User: The target is an XRE family transcriptional regulator from Oscillospiraceae.

Target sequence: MIFDDVAEVMNKNPVRKIRRITGLNVSRIQSLRCGCTFNLDYSVVAALEKLGYTVKLEKKCTENQNAK

Starting minibinder: SEKKIMLKYINIIEKLERKDMKKIVKLYKKTGDKKKMLKLMRKLLDKIVKKLSKKISKKYGKRLGKKYAKMWAEAYTDEVFEDDFDDYVKEFSN

Predicted complex (target, then binder):
């Protein structure tokens, strides 16, 4: 799930480092690290880009769940 | 679930701290007293975290309350407030 993947990324570094790199406030970073946000908005996408990650859209097929 | 509980209390602490942090920053801008601002910010955060951690522990168990308290202790050390002081003044200045 995307928010579990985001949480994994956010847990690789201390909160202070993430805040200084991304500009997100501490409460937002903590919610992302817990995997408990409901929105993948522009601010989260921009933060991931600053951390060296890209969010991509991939066309889903009828067997995309099977194609790994 | 645990994630929903944590989100609820992360949202609560953000709202509570923002109100009082704005008052502390307003006082700082009036007095110029950085040391006093740092002390007030530490007292405010410790009070809110202790209150909410106890409430979580009572409702949902001691493990979750301790996890919540650790979250803020690791994020808001005295060194972080002192070294990143200008960032927090800007954040709570509106």
């Amino acid at each position: 799930m995307i928010f579990d993947d985001v949480a994994e990324v956010m847990n690789k570094n201390p909160v202070r480092k993430i805040r200084r790199i991304t500009g997100l406030n501490v409460s937002r970073i903590q919610s992302l690290r817990c995997g408990c946000t409901f929105n993948l908005d522009y601010s989260v996408v921009a933060a991931l880009e600053k951390l060296g990650y890209t969010v991509k859209l991939e066309k889903k097929c009828t067997e995309n769940q099977n194609a790994k | 679930s645990e994630k929903k509980i944590m989100l609820k209390y992360i949202n609560i602490i953000e709202k509570l701290e923002r109100k009082d942090m704005k008052k502390i920053v307003k006082l700082y801008k009036k007095t110029g007293d950085k040391k006093k601002m740092l002390k007030l910010m530490r007292k405010l955060l410790d009070k809110i975290v202790k209150k909410l951690s106890k409430k979580i522990s009572k409702k949902y168990g001691k493990r979750l309350g301790k996890k919540y308290a650790k979250m803020w202790a690791e994020a808001y050390t005295d060194e972080v407030f002192e070294d990143d002081f200008d960032d927090y003044v800007k954040e709570f200045s509106n």

All structures and outcomes here come from computed predictions, not from measurements of binding.

What does Lys3Gln/Ala75Glu/Asp83Gln do to the binder?

Model: It underperforms the starting design in silico by a wide margin, with no reliable pose. In that parent, Lys3 and Asp83 form salt bridges with the target's Asp4 and Arg16, which neutral glutamines cannot make. Ala75, in helix 3, rests against target Val15, where a larger, charged side chain may fit poorly. Any of these swaps could be responsible.

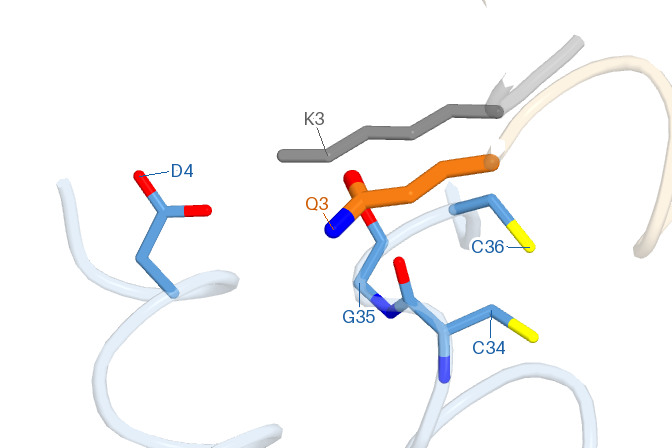
Lys3Gln near target Asp4 and Gly35, laid onto the parent's pose, with the old side chain gray, the new one orange and target residues blue. These views use one predicted model apiece and draw its polar contacts as dashes; some don't hold up in repeat predictions, and the text doesn't count them.

User: What about Asp83Leu alone?

Model: This variant also falls far short in silico, and its placement is uncertain. Leucine removes the charge in helix 4 that pairs with target Arg16. The starting design seems to rely on that pairing, at least with its other residues unchanged.

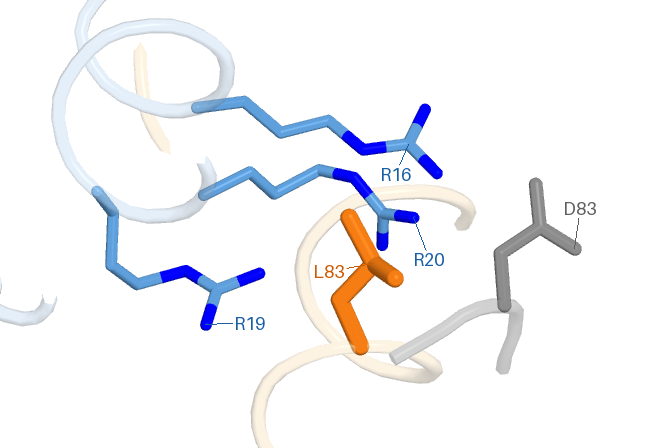
Asp83Leu laid onto the parent's pose, near target Arg16, Arg19 and Arg20.

User: And Leu7Asn?

Model: It heavily underperforms in silico, yielding no dependable complex. Leu7, in helix 1, lies against the target's Cys36 and Phe38. Polar asparagine is probably a poor substitute in this parent's hydrophobic contact.

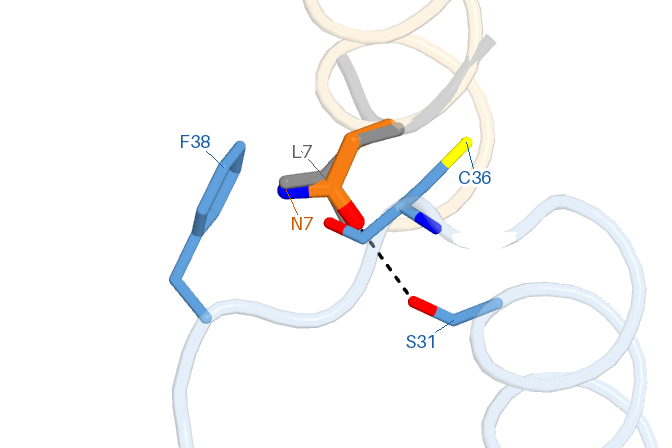
Leu7Asn with target Ser31, Cys36 and Phe38.

User: How does Ala75Gly/Val80Met/Tyr88Arg fare?

Model: Far below the parent in silico, again without a settled pose. Glycine loses the methyl group facing target Val15 and can loosen a helix, while methionine lengthens the side chain against target Arg16. Tyr88 hydrogen-bonds to target Arg19, which an arginine might instead repel. These effects cannot be separated here.

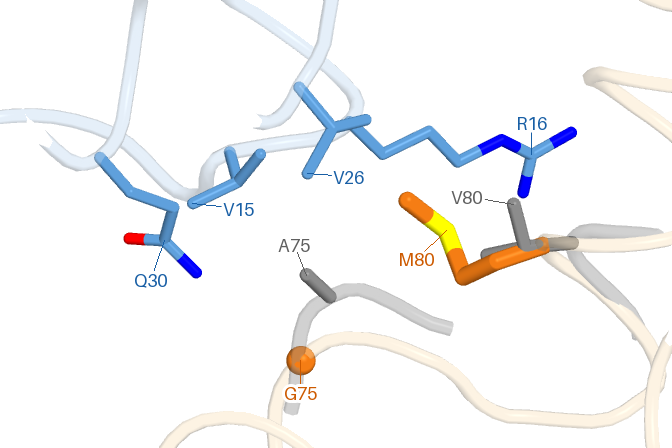
Val80Met and Ala75Gly laid onto the parent's pose, near target Val15 and Arg16.

User: What happens with Met71Leu/Asp83Tyr/Asp84Glu/Tyr88Ala?

Model: It roughly matches the parent in silico, so the starting design stays. Leu71 keeps the backbone hydrogen bond to target Gln30 and adds contact with Cys34. Tyr83 trades the Arg16 salt bridge for packing against target Arg19 and Arg20 and a backbone hydrogen bond to Arg19. Where Asp84 pairs with target Arg16, Arg19 and Arg20, Glu84 pairs with Arg19 and touches Val26. Ala88 loses tyrosine's hold on Arg19. Gains and losses may cancel.

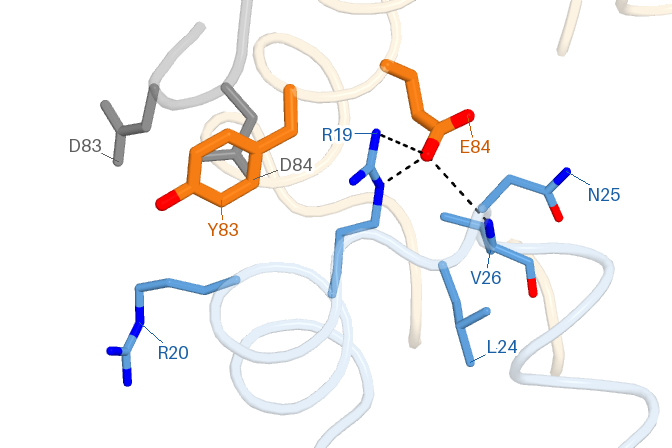
Asp84Glu and Asp83Tyr near target Arg19, Arg20 and Val26, with the old binder laid onto the new pose.

User: And Glu14Asp/Asp83Leu/Asp84Gln?

Model: This variant outperforms in silico and becomes the parent. The pose shifts as the salt bridges from positions 83 and 84 disappear. Leu83 rests on target Arg19 and forms a backbone hydrogen bond to it. Gln84 lies against target Asn25 and Val26, hydrogen-bonding to the former and to the latter's backbone. Asp14 keeps glutamate's contact with target Ser27. Elsewhere, Tyr88 gains a hydrogen bond to target Asn25, and Leu7 reaches target Ser31.

Asp83Leu alone does badly, so its effect evidently depends on the accompanying swaps, perhaps because Gln84's amide offers another anchor.

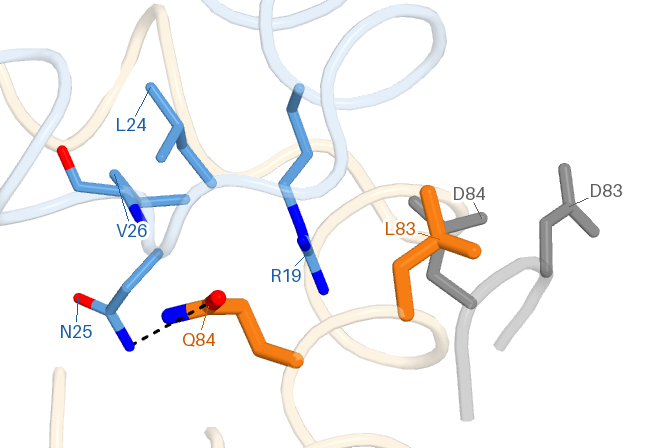
Asp84Gln and Asp83Leu near target Arg19, Asn25 and Val26, with the old binder laid onto the new pose.

User: What does Leu7Ala/Arg18Lys/Met71Arg/Tyr76Ser do?

Model: It underperforms severely in silico and docks differently. Ala7 leaves target Ser31 and Cys36 for Asn39. Arg71 abandons target Gln30 and forms a salt bridge with Asp4. Ser76 loses tyrosine's packing on target Val26, and Lys18 loses a marginal contact with target Asn25. Shrinking the side chains at 7 and 76 plausibly removes support for the parent's pose.

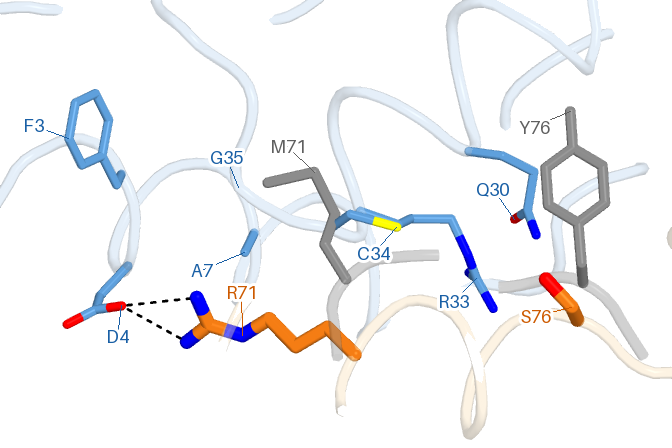
Met71Arg and Tyr76Ser near target Asp4, Gln30 and Cys34, with the old binder laid onto the new pose.

User: How about Asp14Ile/Thr77Leu/Gln84Met?

Model: In silico it trails the parent by a long way, and no convincing pose emerges. Methionine cannot reproduce Gln84's hydrogen bonds to target Asn25 and Val26. The other swaps put hydrophobic groups near the target's polar Ser27 and charged Arg16. Each is a plausible cost.

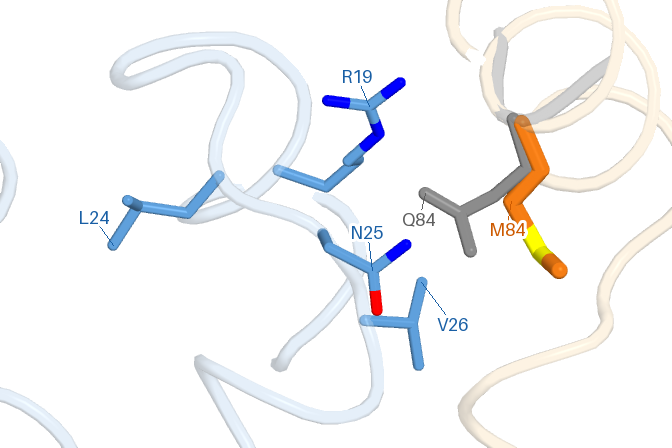
Gln84Met laid onto the parent's pose, near target Asn25 and Val26.

User: And Ile10Ser/Ile13Phe/Ala75Leu/Gln84Arg?

Model: It greatly underperforms in silico, in a different pose. Ile10 lies across the target's Ser27, Gln30 and Ser31, whereas Ser10 only grazes Cys36. Phe13 loses a faint contact with target Ser27, Leu75 moves from target Val15 to Gln30, and Arg84 hydrogen-bonds to Ser27 in place of Asn25 and Val26. Less bulk at 10 and more at 75 may both disturb the fit.

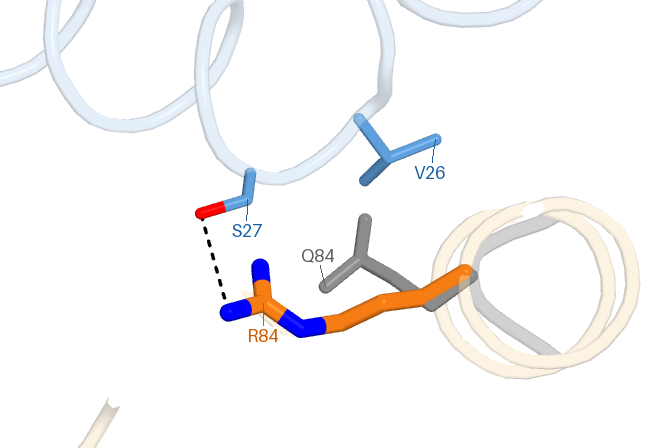
Gln84Arg near target Val26 and Ser27, with the old binder laid onto the new pose.

User: What does Thr77Asp do?

Model: It outperforms the parent in silico and is carried forward. Thr77, in the loop before helix 4, only brushes target Arg16. Aspartate packs against that residue and forms salt bridges with both it and Arg20, while the binder's Glu79 gains contact with Arg20. Leu83's packing on target Arg19 and Gln84's hydrogen bond to target Asn25 are lost. This lone swap earns the credit, most likely by matching the target's positive charge.

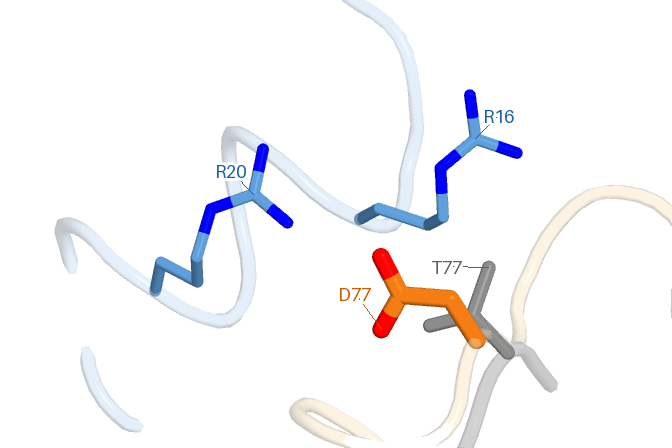
Thr77Asp with target Arg16 and Arg20.

User: And Glu17Gln?

Model: The variant is about level with the parent in silico and is not kept. Glu17, in helix 1, hardly reaches target Ser27, and glutamine makes no lasting contact. Charge seems to matter little at this edge.

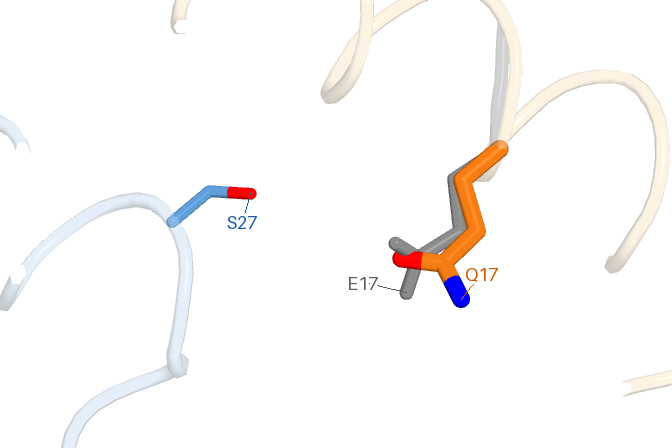
Glu17Gln near target Ser27.

User: How does Lys3Ile/Asp14Gln/Glu74Tyr/Ala75Met compare?

Model: It underperforms by a large margin in silico, and the binder sits differently. Tyr74 and Met75 have no stable target contacts, so Glu74's backbone hydrogen bond to target Arg16 and Ala75's contact with Val15 are gone. Gln14 only skims target Ser27 and Ser31, and position 3 remains peripheral. Added bulk in helix 3 may prevent a close approach.

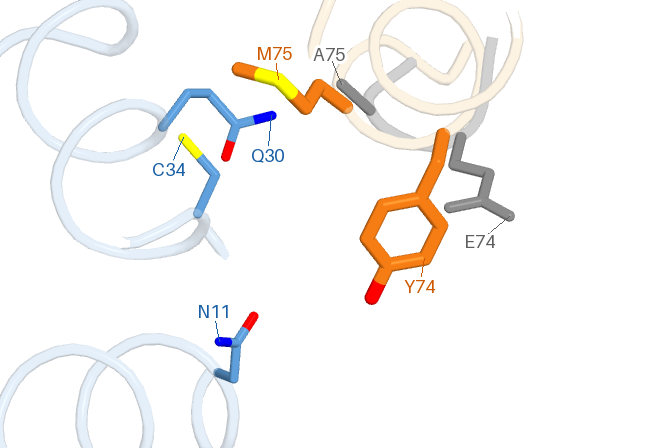
Ala75Met and Glu74Tyr near target Asn11, Gln30 and Cys34, with the old binder laid onto the new pose.

User: What about Lys4Arg/Met6Leu/Leu7Asn/Ile12Leu?

Model: This set outperforms in silico, and all four swaps pass into the parent. Asn7 keeps leucine's contact with target Cys36 and turns packing on Ser31 into a hydrogen bond. Positions 4 and 6 still just graze target Cys36 and Cys34, and position 12 stays off the interface.

Leu7Asn hurts the starting design, where Leu7 meets target Phe38. The shifted pose puts it beside Ser31's hydroxyl, which may suit an amide, although the other swaps could also contribute.

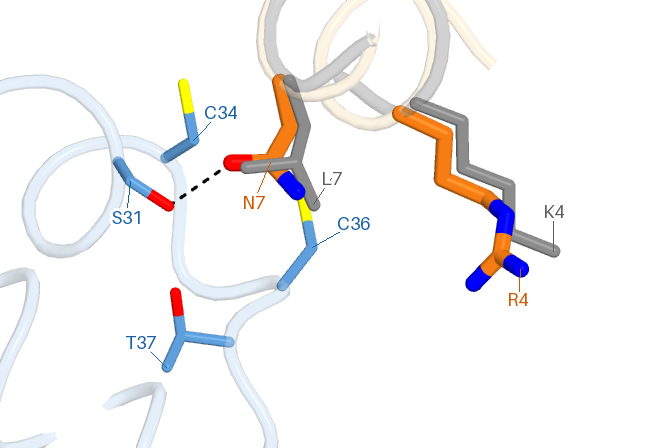
Leu7Asn and Lys4Arg with target Ser31, Cys34 and Cys36.

User: And Lys3Arg/Arg4Pro/Arg18Asn/Leu83Met?

Model: The variant underperforms in silico. Met83 keeps the backbone hydrogen bond to target Arg19 and adds packing on Arg19 and Arg20, while Pro4 settles against target Cys36. Arg3 stays marginal, Asn18 loses a faint touch on target Asn25, and Tyr88's hydrogen bond to Asn25 disappears. That loss, or proline disturbing the start of helix 1, may outweigh the added packing.

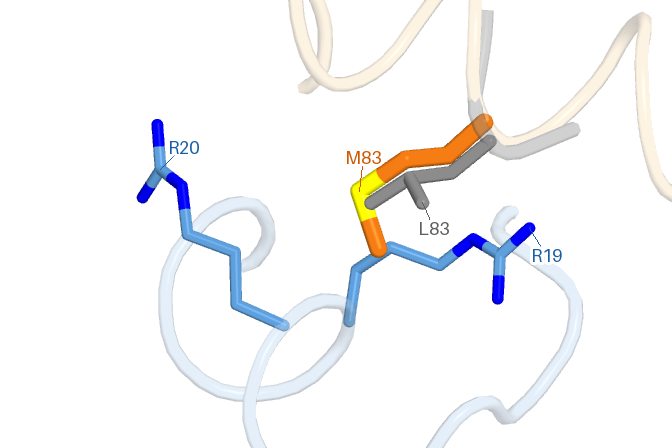
Leu83Met with target Arg19 and Arg20.

User: What comes of Ala75Gln/Val80Ala/Tyr88Ala?

Model: A steep drop in silico, with no trustworthy pose. Glutamine may crowd target Val15, Ala80 offers less surface than valine to target Arg16 and Arg19, and Ala88 cannot hydrogen-bond to target Asn25. Tyr88Ala is tolerated in an earlier combination, which casts some suspicion on the other swaps, though that parent differs.

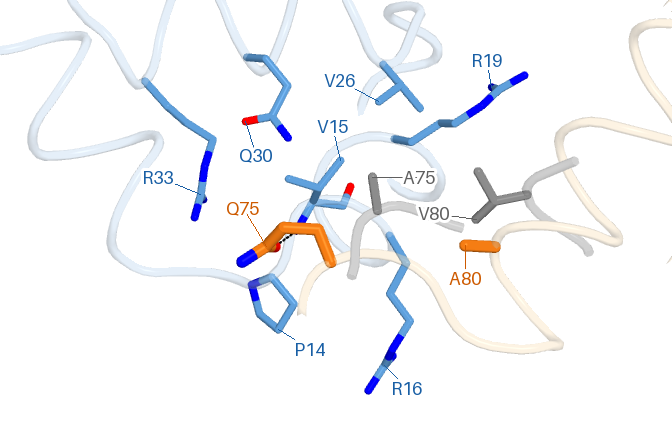
Ala75Gln and Val80Ala with target Val15, Arg16 and Arg19.

User: How does Asn7Ser/Ile10Val/Asp14Asn/Leu83Phe do?

Model: It underperforms the parent in silico. Ser7 touches target Cys34 and Cys36 but lacks the hydrogen bond to Ser31. Val10 and Asn14 keep their predecessors' partners. Phe83 loses the backbone hydrogen bond to target Arg19, and Glu79 slips off target Arg20. The missing hydrogen bonds are a plausible cause.

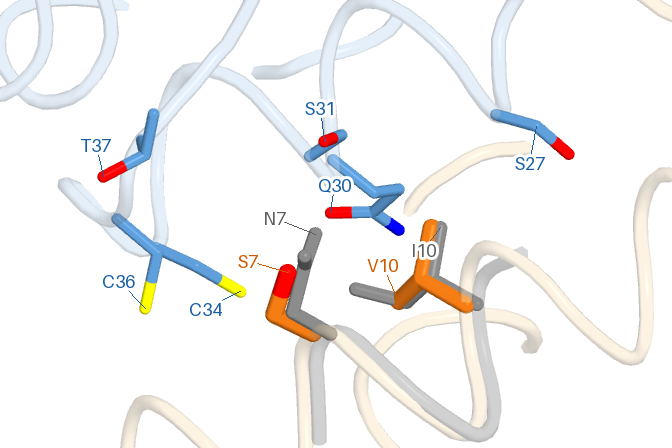
Ile10Val and Asn7Ser with target Ser27, Gln30, Ser31 and Cys36.

User: And Ile10Leu/Ala75Leu/Glu79Met/Val80Arg?

Model: It underperforms drastically in silico, leaving the pose unresolved. Arg80 puts positive charge where valine meets target Arg16 and Arg19, and Met79 removes an acid beside Arg20. The leucines reshape the contacts with the target's Ser27–Ser31 stretch and Val15. Repulsion and crowding could both contribute.

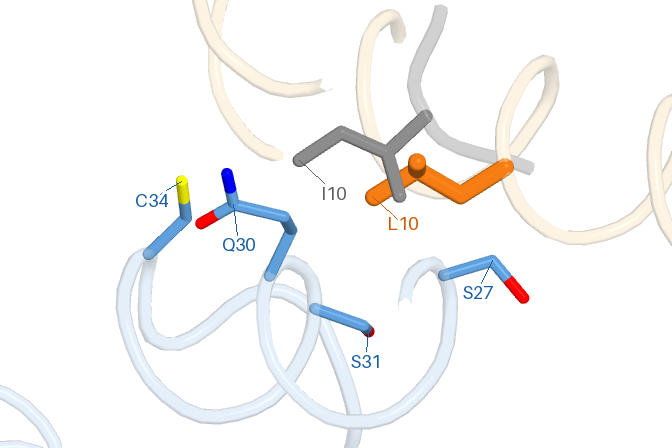
Ile10Leu with target Ser27, Gln30, Ser31 and Cys34.

User: Which design is best overall, and what does this target want?

Model: The best carries Lys4Arg/Met6Leu/Leu7Asn/Ile12Leu/Glu14Asp/Thr77Asp/Asp83Leu/Asp84Gln. It far outperforms the start in silico, with a confidently predicted interface.

Final sequence: SEKRILNKYINLIDKLERKDMKKIVKLYKKTGDKKKMLKLMRKLLDKIVKKLSKKISKKYGKRLGKKYAKMWAEAYDDEVFELQFDDYVKEFSN

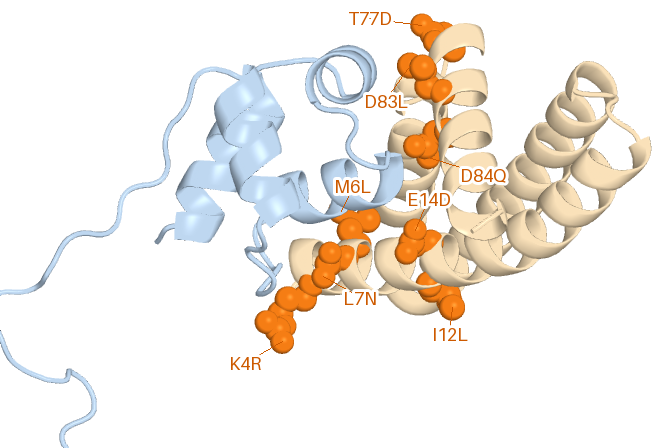
The whole final complex, with the target pale blue, the binder pale orange and side chains that differ from the start as orange spheres.

The predictions favor acidic residues facing the target's arginines: Asp77 against Arg16 and Arg20, the only gain traced to a single swap, and Asp87 against Arg19. Glu79, Val80 and backbone hydrogen bonds from Glu74 and Leu83 complete that patch. Nearby, polar Gln84 and Tyr88 engage the target's Val26 backbone and Asn25.

Along the target's Val26–Ser31 stretch, the favored design packs hydrophobic Ile10, Met71, Trp72 and Tyr76, with short Asp14 at Ser27. Asn7 suits target Ser31, apparently only in the later context. Position 75 seems to need alanine against target Val15: every variant replacing it does far worse, though each carries other swaps too.

The predictions argue against stripping bulk from 10 or 76, placing arginine at 80 near the target's arginines, or giving up Gln84's amide, all on evidence from combined swaps. They also warn against assuming that a swap at 7 or 83 behaves alike in every parent.